Reading a predicted interface between a minibinder and the Enhancer of rudimentary-domain protein of Mucorales

How does a small protein hold a surface that is oily in one place and charged in the next? The target here, the Enhancer of rudimentary-domain-containing protein from Mucorales, poses that problem. Its exposed strands carry aliphatic and aromatic side chains that gain from being covered, and beside them lie charged and polar groups that lose out if buried without a partner. The binder is a 64-residue minibinder that meets this surface mainly with two helices. Every structure and every effect described below is computed, the effects coming from a structure prediction model's score for the interface; nothing has been measured.

Target sequence: MTVHTILLTQKDQSPASRTYFDYETIASAMDNIAGLYEQKLQQENPRLGEIQYRAEDLFHFIDSHKEFVALVFDPSSSNYRPRDKEWIKQSLLRHFSNARSDPPQPRQQHQQQRSRGGGGYHRQSRRW

Starting binder, the first parent: QLEAYPFRSLEEAFSMLGRMLSERRISKAQFRRVVMLAWQNADKPRGRVYLSEDGRELEIEFLQ

Structure prediction before any mutation:
């Protein structure tokens, strides 16, 4: 079942920082939310090949945004429902703790178990 | 020809557009276009959505 998800973000107080992303599934949305943070880490640390981070680090990144909202398709009502930062954090925990929810990409190639949430490694390493 | 649907907040606009999509009155492309316009104009939370009877025209107007 496709659960189309639209992510609406605003980094800071400026309306010019508003942007959006859309994904065909919640799983893809969760992967790409983590990817936003991992891209920021790579940009801030361009000489490092791998940077480990915890779920709390990703959650802080989300909290630092002025707005960070998901519109998630609800198949029972056939409507898009707004989901806040707390819902997104819980969805991230479920997604990365569940091996069956992992993306088909090798996000789990590095050992990932320094965080309570489990996690996977790619170019950046999740410790959750 | 165009029916007008007022909204008083962006949450109301998003819910309205979601219902129009679920009722197959608009396409996914129309939904995405107008949701993105509403998000880009989030500092203008009031306005109207206009929809033609055949669903081929979907427009949004923001009021300040």
């Amino acid at each position: 079942m496709t659960v189309h998800t639209i992510l609406l973000t605003q980094k800071d107080q400026s309306p010019a920082s508003r942007t959006y992303f859309d994904y065909e599934t919640i799983a893809s949305a969760m992967d790409n939310i983590a990817g936003l943070y991992e891209q920021k880490l790579q940009q801030e640390n361009p000489r490092l090949g791998e940077i480990q981070y915890r779920a709390e680090d990703l959650f802080h990144f989300i909290d630092s945004h002025k707005e960070f909202v998901a519109l998630v398709f609800d198949p029972s009502s056939s409507n898009y429902r707004p989901r806040d930062k707390e819902w997104i954090k819980q969805s991230l925990l479920r997604h990365f703790s569940n091996a069956r929810s992992d993306p088909p990409q090798p996000r789990q190639q590095h050992q990932q178990q320094r965080s309570r949430g489990g996690g996977g490694y790619h170019r950046q390493s999740r410790r959750w | 020809q165009l029916e007008a649907y007022p909204f008083r907040s962006l949450e109301e606009a998003f819910s309205m557009l979601g219902r129009m999509l679920s009722e197959r009155r608009i396409s996914k492309a129309q939904f995405r276009r107008v949701v993105m316009l509403a998000w880009q104009n989030a500092d203008k939370p009031r306005g109207r959505v206009y929809l033609s009877e055949d669903g081929r025209e979907l427009e949004i107007e923001f009021l300040q």

What happens if helix 1 and helix 2 each receive a more polar side chain, through the mutations S22H and M36Q? In the parent, binder S22 has no lasting contact, while M36 lies against target Y20.

Prediction: no real change in binding, so the parent stays. H22 reaches target F73, and Q36 still covers Y20. The extra contact is probably too marginal to matter.

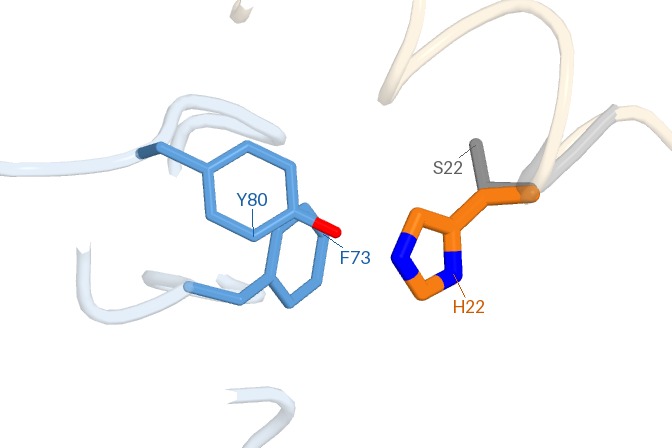
Close-up of S22H, with the old side chain gray, the new one orange, and target residues F73 and Y80 blue. Only one of the repeated predictions is pictured each time, with dashes for its possible hydrogen bonds; a bond that most other predictions lack is treated as absent in the text.

Can an aromatic ring be added at one position and given up at another? This candidate carries L21Y and F31L. Binder L21 touches nothing steadily; F31, on helix 2, sits against target I6.

Prediction: the candidate is about as likely to bind as the parent, by the model, and the parent is kept. Y21 only grazes target Y80, and L31 makes light contact with H4 and Y80. M36 also gains T19, so small gains and losses may offset each other.

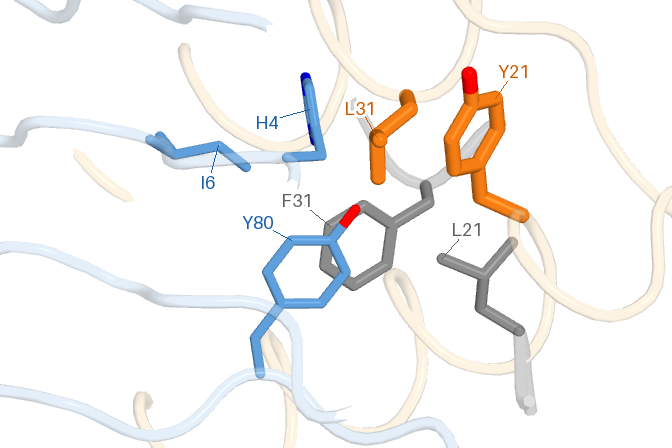
Close-up of F31L and L21Y beside target residues H4, I6 and Y80.

What does S22H do alone? The parent's S22 is near the end of helix 1, without a steady target contact.

Prediction: binding is expected to stay level, and the parent remains. H22 now rests on target F73 and S78 and hydrogen-bonds to S78. New contacts at the rim evidently need not bring a predicted gain.

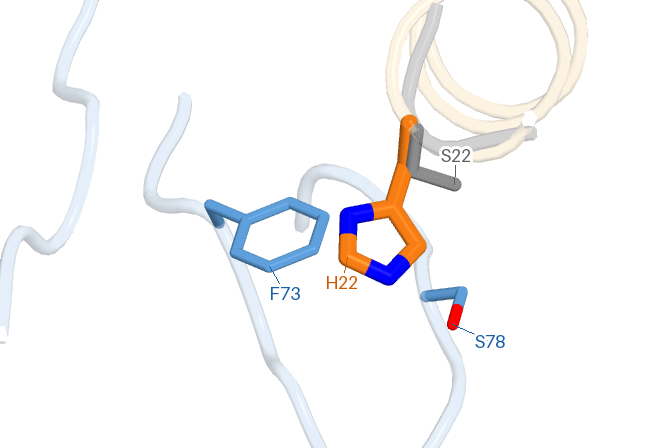
Close-up of S22H beside target residues F73 and S78.

How much rests on the charge and the large ring of helix 2? The mutations are R32L and W39Q. Binder R32 forms a salt bridge with target D22. W39 covers L8, T9, R18, T19 and E67, and its side chain hydrogen-bonds to the backbone of T9 and T19.

Prediction: the pair is predicted to weaken binding, and the parent stands. The model gives no dependable placement, so new contacts cannot be read. Losing a charge pair and a broad aromatic surface is a likely reason, though the two losses cannot be separated.

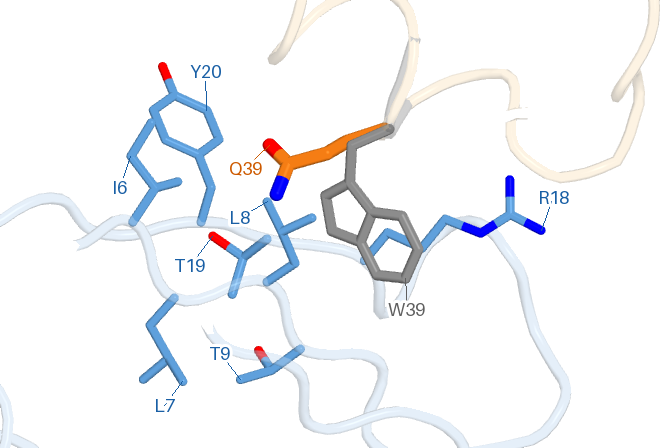
Close-up of W39Q beside target residues I6, L7, L8, T9, R18, T19 and Y20.

Would an amide on helix 1 and a negative charge on helix 2 help? This candidate has S22N and N41E. S22 is without a steady contact, and N41 merely brushes target R18.

Prediction: no clear difference in binding; the parent carries on. N22 meets target F73 and S78, with a hydrogen bond to S78, and R32 adds contact with D22. E41 still only brushes R18, so its charge seems to find little use there.

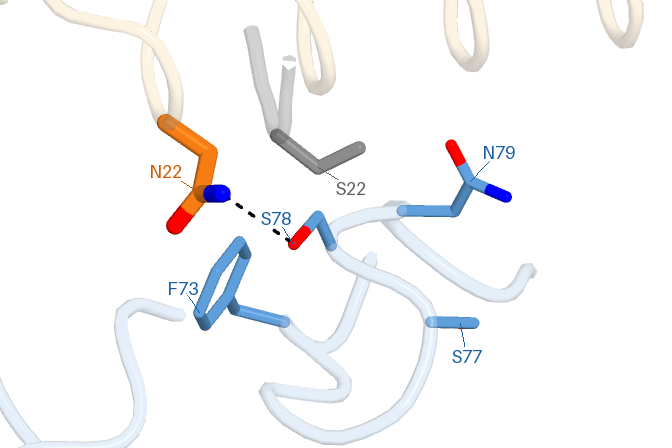
Close-up of S22N beside target residues F73, S77, S78 and N79.

Must the oily residue at position 14 be aromatic? The mutations are F14M and S22N. Binder F14, on helix 1, covers target L8 and L71; S22 has no steady partner.

Prediction: a level result, with the parent retained. M14 keeps L71 but loses L8, N22 skims F73, and M36 gains T19. A flexible oily chain may be an adequate stand-in for the ring.

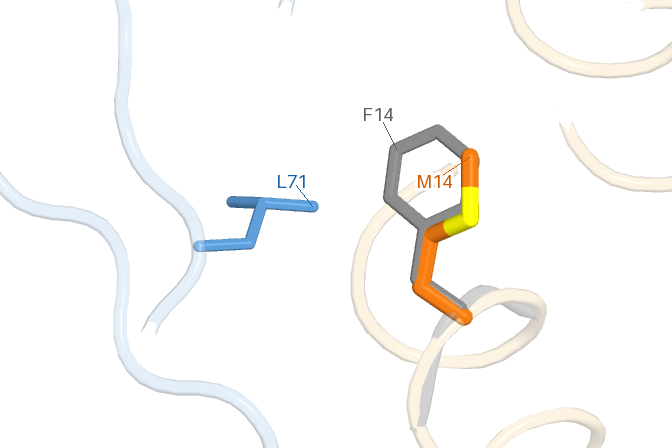
Close-up of F14M beside target residue L71.

Does a loop residue away from the target matter? The mutation is E53P, at a position with no steady target contact.

Prediction: binding is modelled as unchanged, and the parent stays. P53 makes no steady contact either, which fits a position outside the interface.

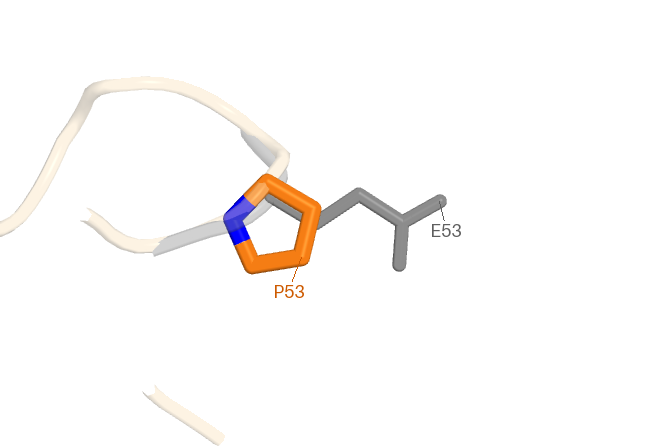
Close-up of E53P, with no target residue close enough to be drawn.

What if the charges near the end of helix 1 are altered? This candidate has R19H and S22D. Binder R19 lightly touches target N79, and S22 touches nothing steadily.

Prediction: the candidate is less likely to bind, by the model, and the parent holds. No reliable pose emerges, and the parent's sparse contacts here do not explain the loss.

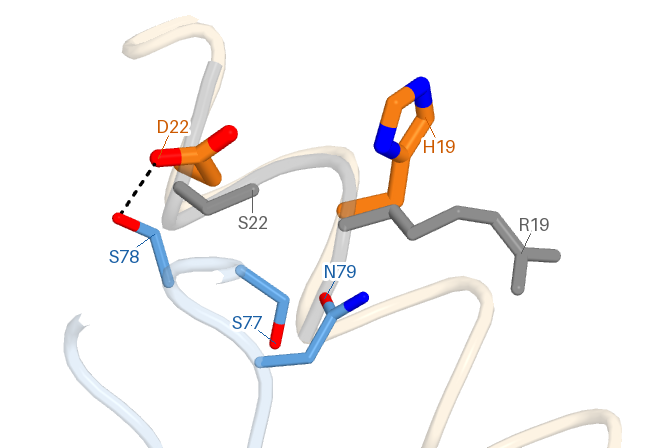
Close-up of R19H and S22D beside target residues S77, S78 and N79.

Can a positive charge sit at the loop after helix 2? The mutations are S22H and A42K. Binder A42 rests on target R18, and S22 lacks a steady contact.

Prediction: binding is expected to be about equal, so the parent is unchanged. K42 lies near the like charge of R18 but forms a salt bridge with target E67, so repulsion and attraction may roughly cancel. H22 touches F73 and hydrogen-bonds to Y80, and M36 gains T19.

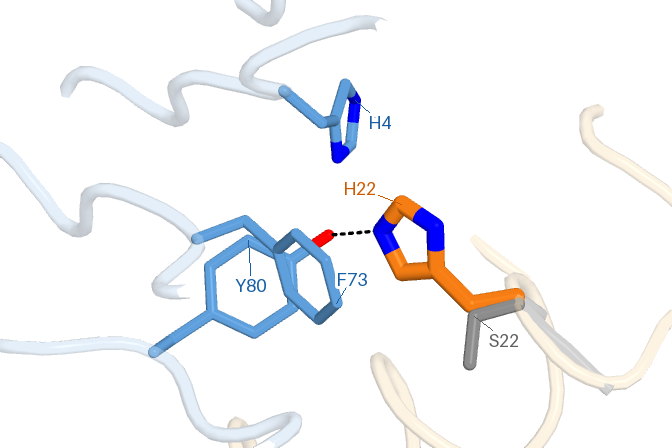
Close-up of S22H beside target residues H4, F73 and Y80.

Do two changes on helix 1, E12D and L21Y, alter the interface? Neither E12 nor L21 has a steady target contact in the parent.

Prediction: no meaningful shift in binding, and the parent continues. Neither D12 nor Y21 gains a steady contact, which is consistent with the result.

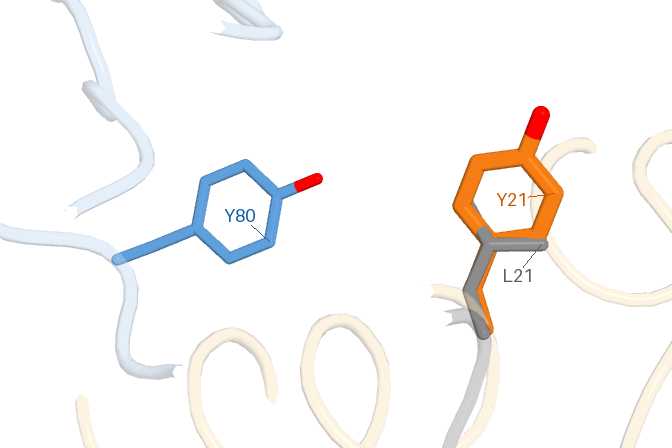
Close-up of L21Y beside target residue Y80.

Could position 36 carry a full positive charge? The mutations are L21Y and M36R. M36 lies against target Y20, while L21 has no lasting partner.

Prediction: the candidate roughly matches the parent, which is kept. R36 loses its steady contact and Y21 only skims H4 and Y80. The contacts do not show why losing the Y20 contact costs so little.

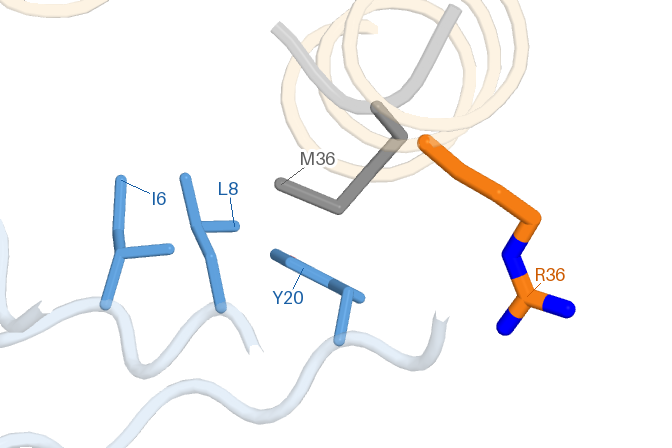
Close-up of M36R beside target residues I6, L8 and Y20.

Is there room for a larger ring on helix 2 and a negative charge in the loop? This candidate has V35F and A42D. V35 has no steady target contact, and A42 rests on target R18.

Prediction: the pair is predicted to diminish binding, leaving the parent in place. The pose is not trustworthy. The bulk of F35 may be hard to fit, but the effect of D42 is not isolated.

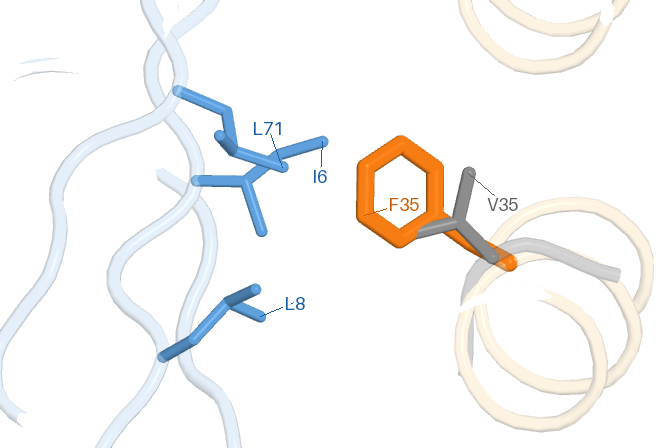
Close-up of V35F beside target residues I6, L8 and L71.

What if two oily neighbors on helix 2 become polar, through V35S and M36Q? V35 lacks a steady contact; M36 covers target Y20.

Prediction: a large predicted gain, and this candidate becomes the new parent. S35 and Q36 both lie against Y20, W39 now reaches Y20 too, and R32 adds contact with D22. Small and polar side chains may suit the tyrosine's mixed character, but the pair is not separated.

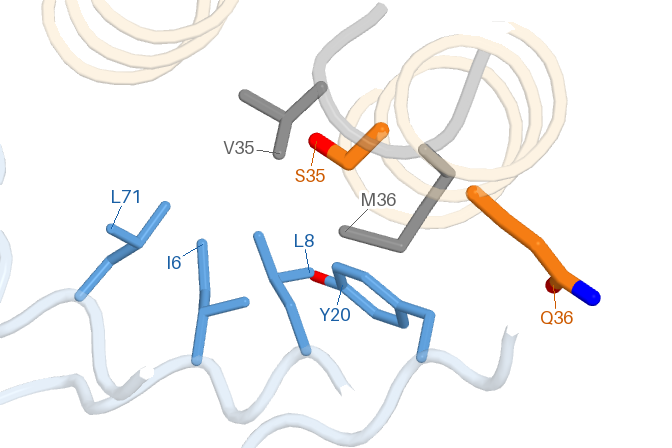
Close-up of M36Q and V35S beside target residues I6, L8, Y20 and L71.

In this new parent, can F31 shrink while the loop gains charge? The mutations are F31L and A42R. F31 now covers target H4, I6 and Y80, and A42 just grazes R18.

Prediction: binding is predicted to weaken by a wide margin, so the parent survives. No firm pose is available. Lost aromatic surface and a like charge near R18 are both plausible causes.

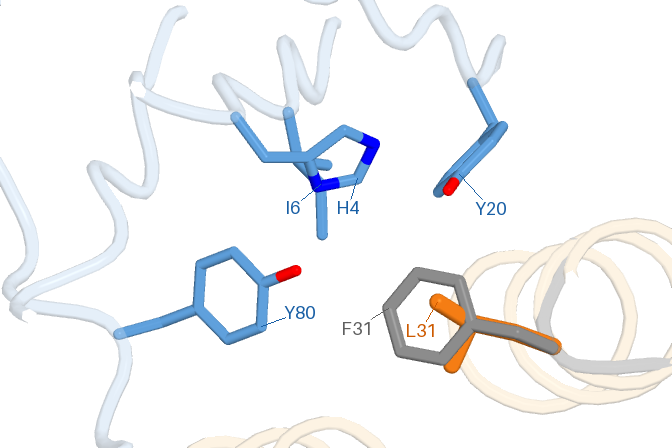
Close-up of F31L beside target residues H4, I6, Y20 and Y80.

Is a neutral side chain enough opposite an arginine? The single mutation is D43Q. Loop residue D43 forms a salt bridge with target R18.

Prediction: a large predicted loss, and the parent stays. Q43 keeps a hydrogen bond to R18 but not the charge pairing, the likeliest reason. S15 also loses its contact with target N79.

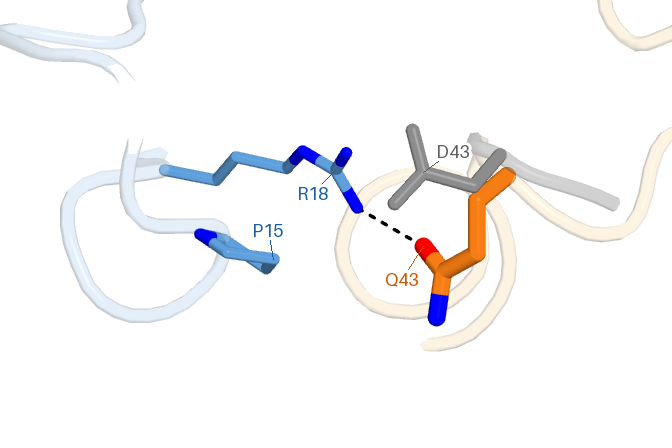
Close-up of D43Q beside target residues P15 and R18.

What about a shorter neutral amide there, along with a flexible chain at position 31? The mutations are F31M and D43N. F31 covers target H4, I6 and Y80; D43 pairs with R18.

Prediction: the candidate is predicted to bind less well, and the parent remains. M31 only skims I6, Y20 and Y80, and N43 hardly meets R18. R32 gains Y20, but S15 and R19 lose N79 and W39 loses Y20. The lost charge pair is again a reasonable suspect, with F31M possibly contributing.

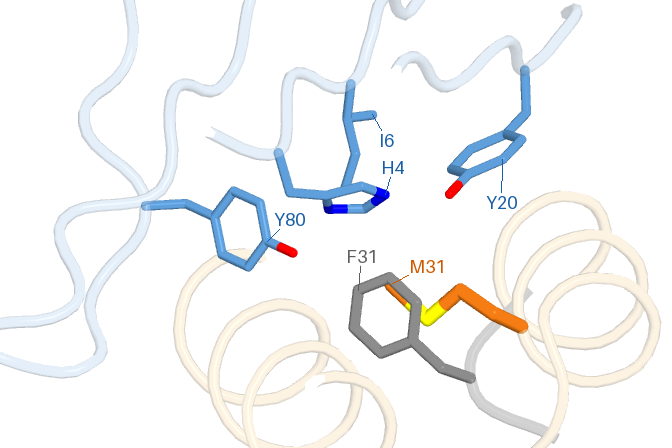
Close-up of F31M beside target residues H4, I6, Y20 and Y80.

Can helix 1 do more at its polar edge? The only mutation is S15N. Binder S15 rests on target N79.

Prediction: S15N is predicted to boost binding greatly, and it becomes the new parent. N15 keeps N79 and its side chain adds a hydrogen bond to the backbone of Y80, a likely source of the gain.

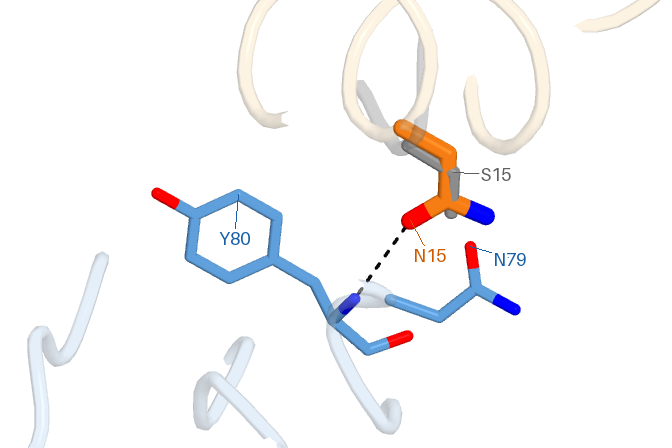
Close-up of S15N beside target residues N79 and Y80.

Would helix 1 benefit from aliphatic side chains? The mutations are E11L and F14I. E11 has no steady target contact, and F14 covers target L8 and L71.

Prediction: this pair is predicted to strengthen binding, a plain gain, and it is carried forward. L11 covers L71, Y80 and P82; I14 covers L71 and Y80 but gives up L8. R32 gains Y20 and loses a salt bridge with E24. Added oily contact probably outweighs the losses, though neither mutation is tested alone.

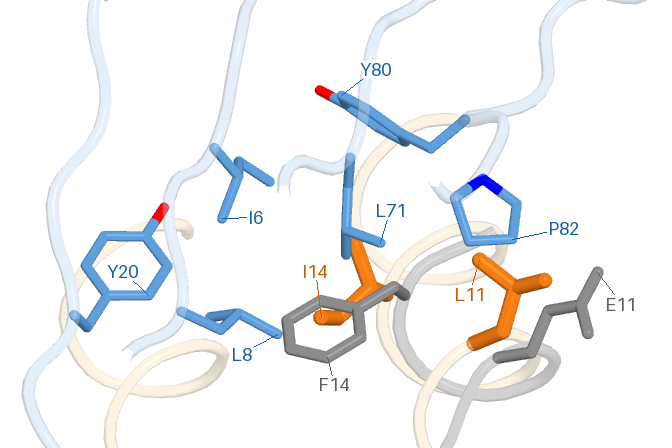
Close-up of F14I and E11L beside target residues I6, L8, Y20, L71, Y80 and P82.

That last candidate is the best overall, with a large predicted gain over the starting binder.

Final binder: QLEAYPFRSLLEAINMLGRMLSERRISKAQFRRVSQLAWQNADKPRGRVYLSEDGRELEIEFLQ

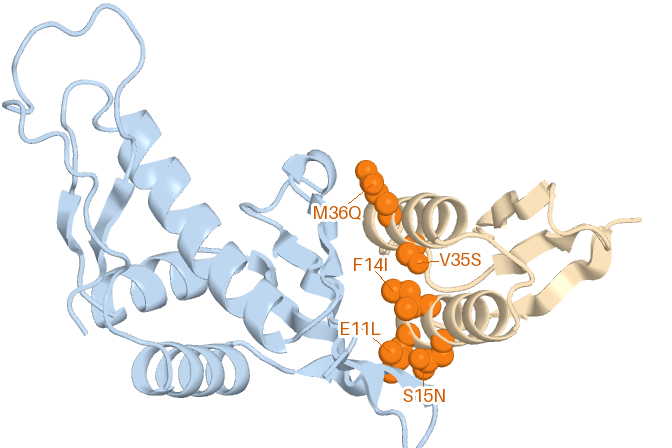
The whole final complex, target pale blue and binder pale orange, with side chains that differ from the start as orange spheres.

So what does this target want? On helix 1, the predictions favor aliphatic side chains at 11 and 14 against target L71 and Y80, though only as a pair, and asparagine at 15, which gains on its own beside N79 and Y80. On helix 2, they favor small, polar S35 with Q36 against Y20. Q36 brings no gain when paired with S22H, so S35 may matter more, but it is never tested alone.

W39 fills the broadest contact, and R32 pairs with D22; losing both together is unfavorable. An aromatic F31 looks the safer choice: leucine is tolerated in the first parent, but later replacements, always paired, fare worse. D43 needs its negative charge opposite R18, as D43Q shows alone. K28 pairs with E24, and the backbone of Q40 hydrogen-bonds to R18, though neither position is varied.

Positions 21 and 22 offer little predicted return, and S22D is best avoided alongside R19H. At 42, lysine is tolerated, while aspartate and arginine appear only in losing pairs. The predictions favor covering the oily patch, matching the charges, and keeping bulk away from position 35.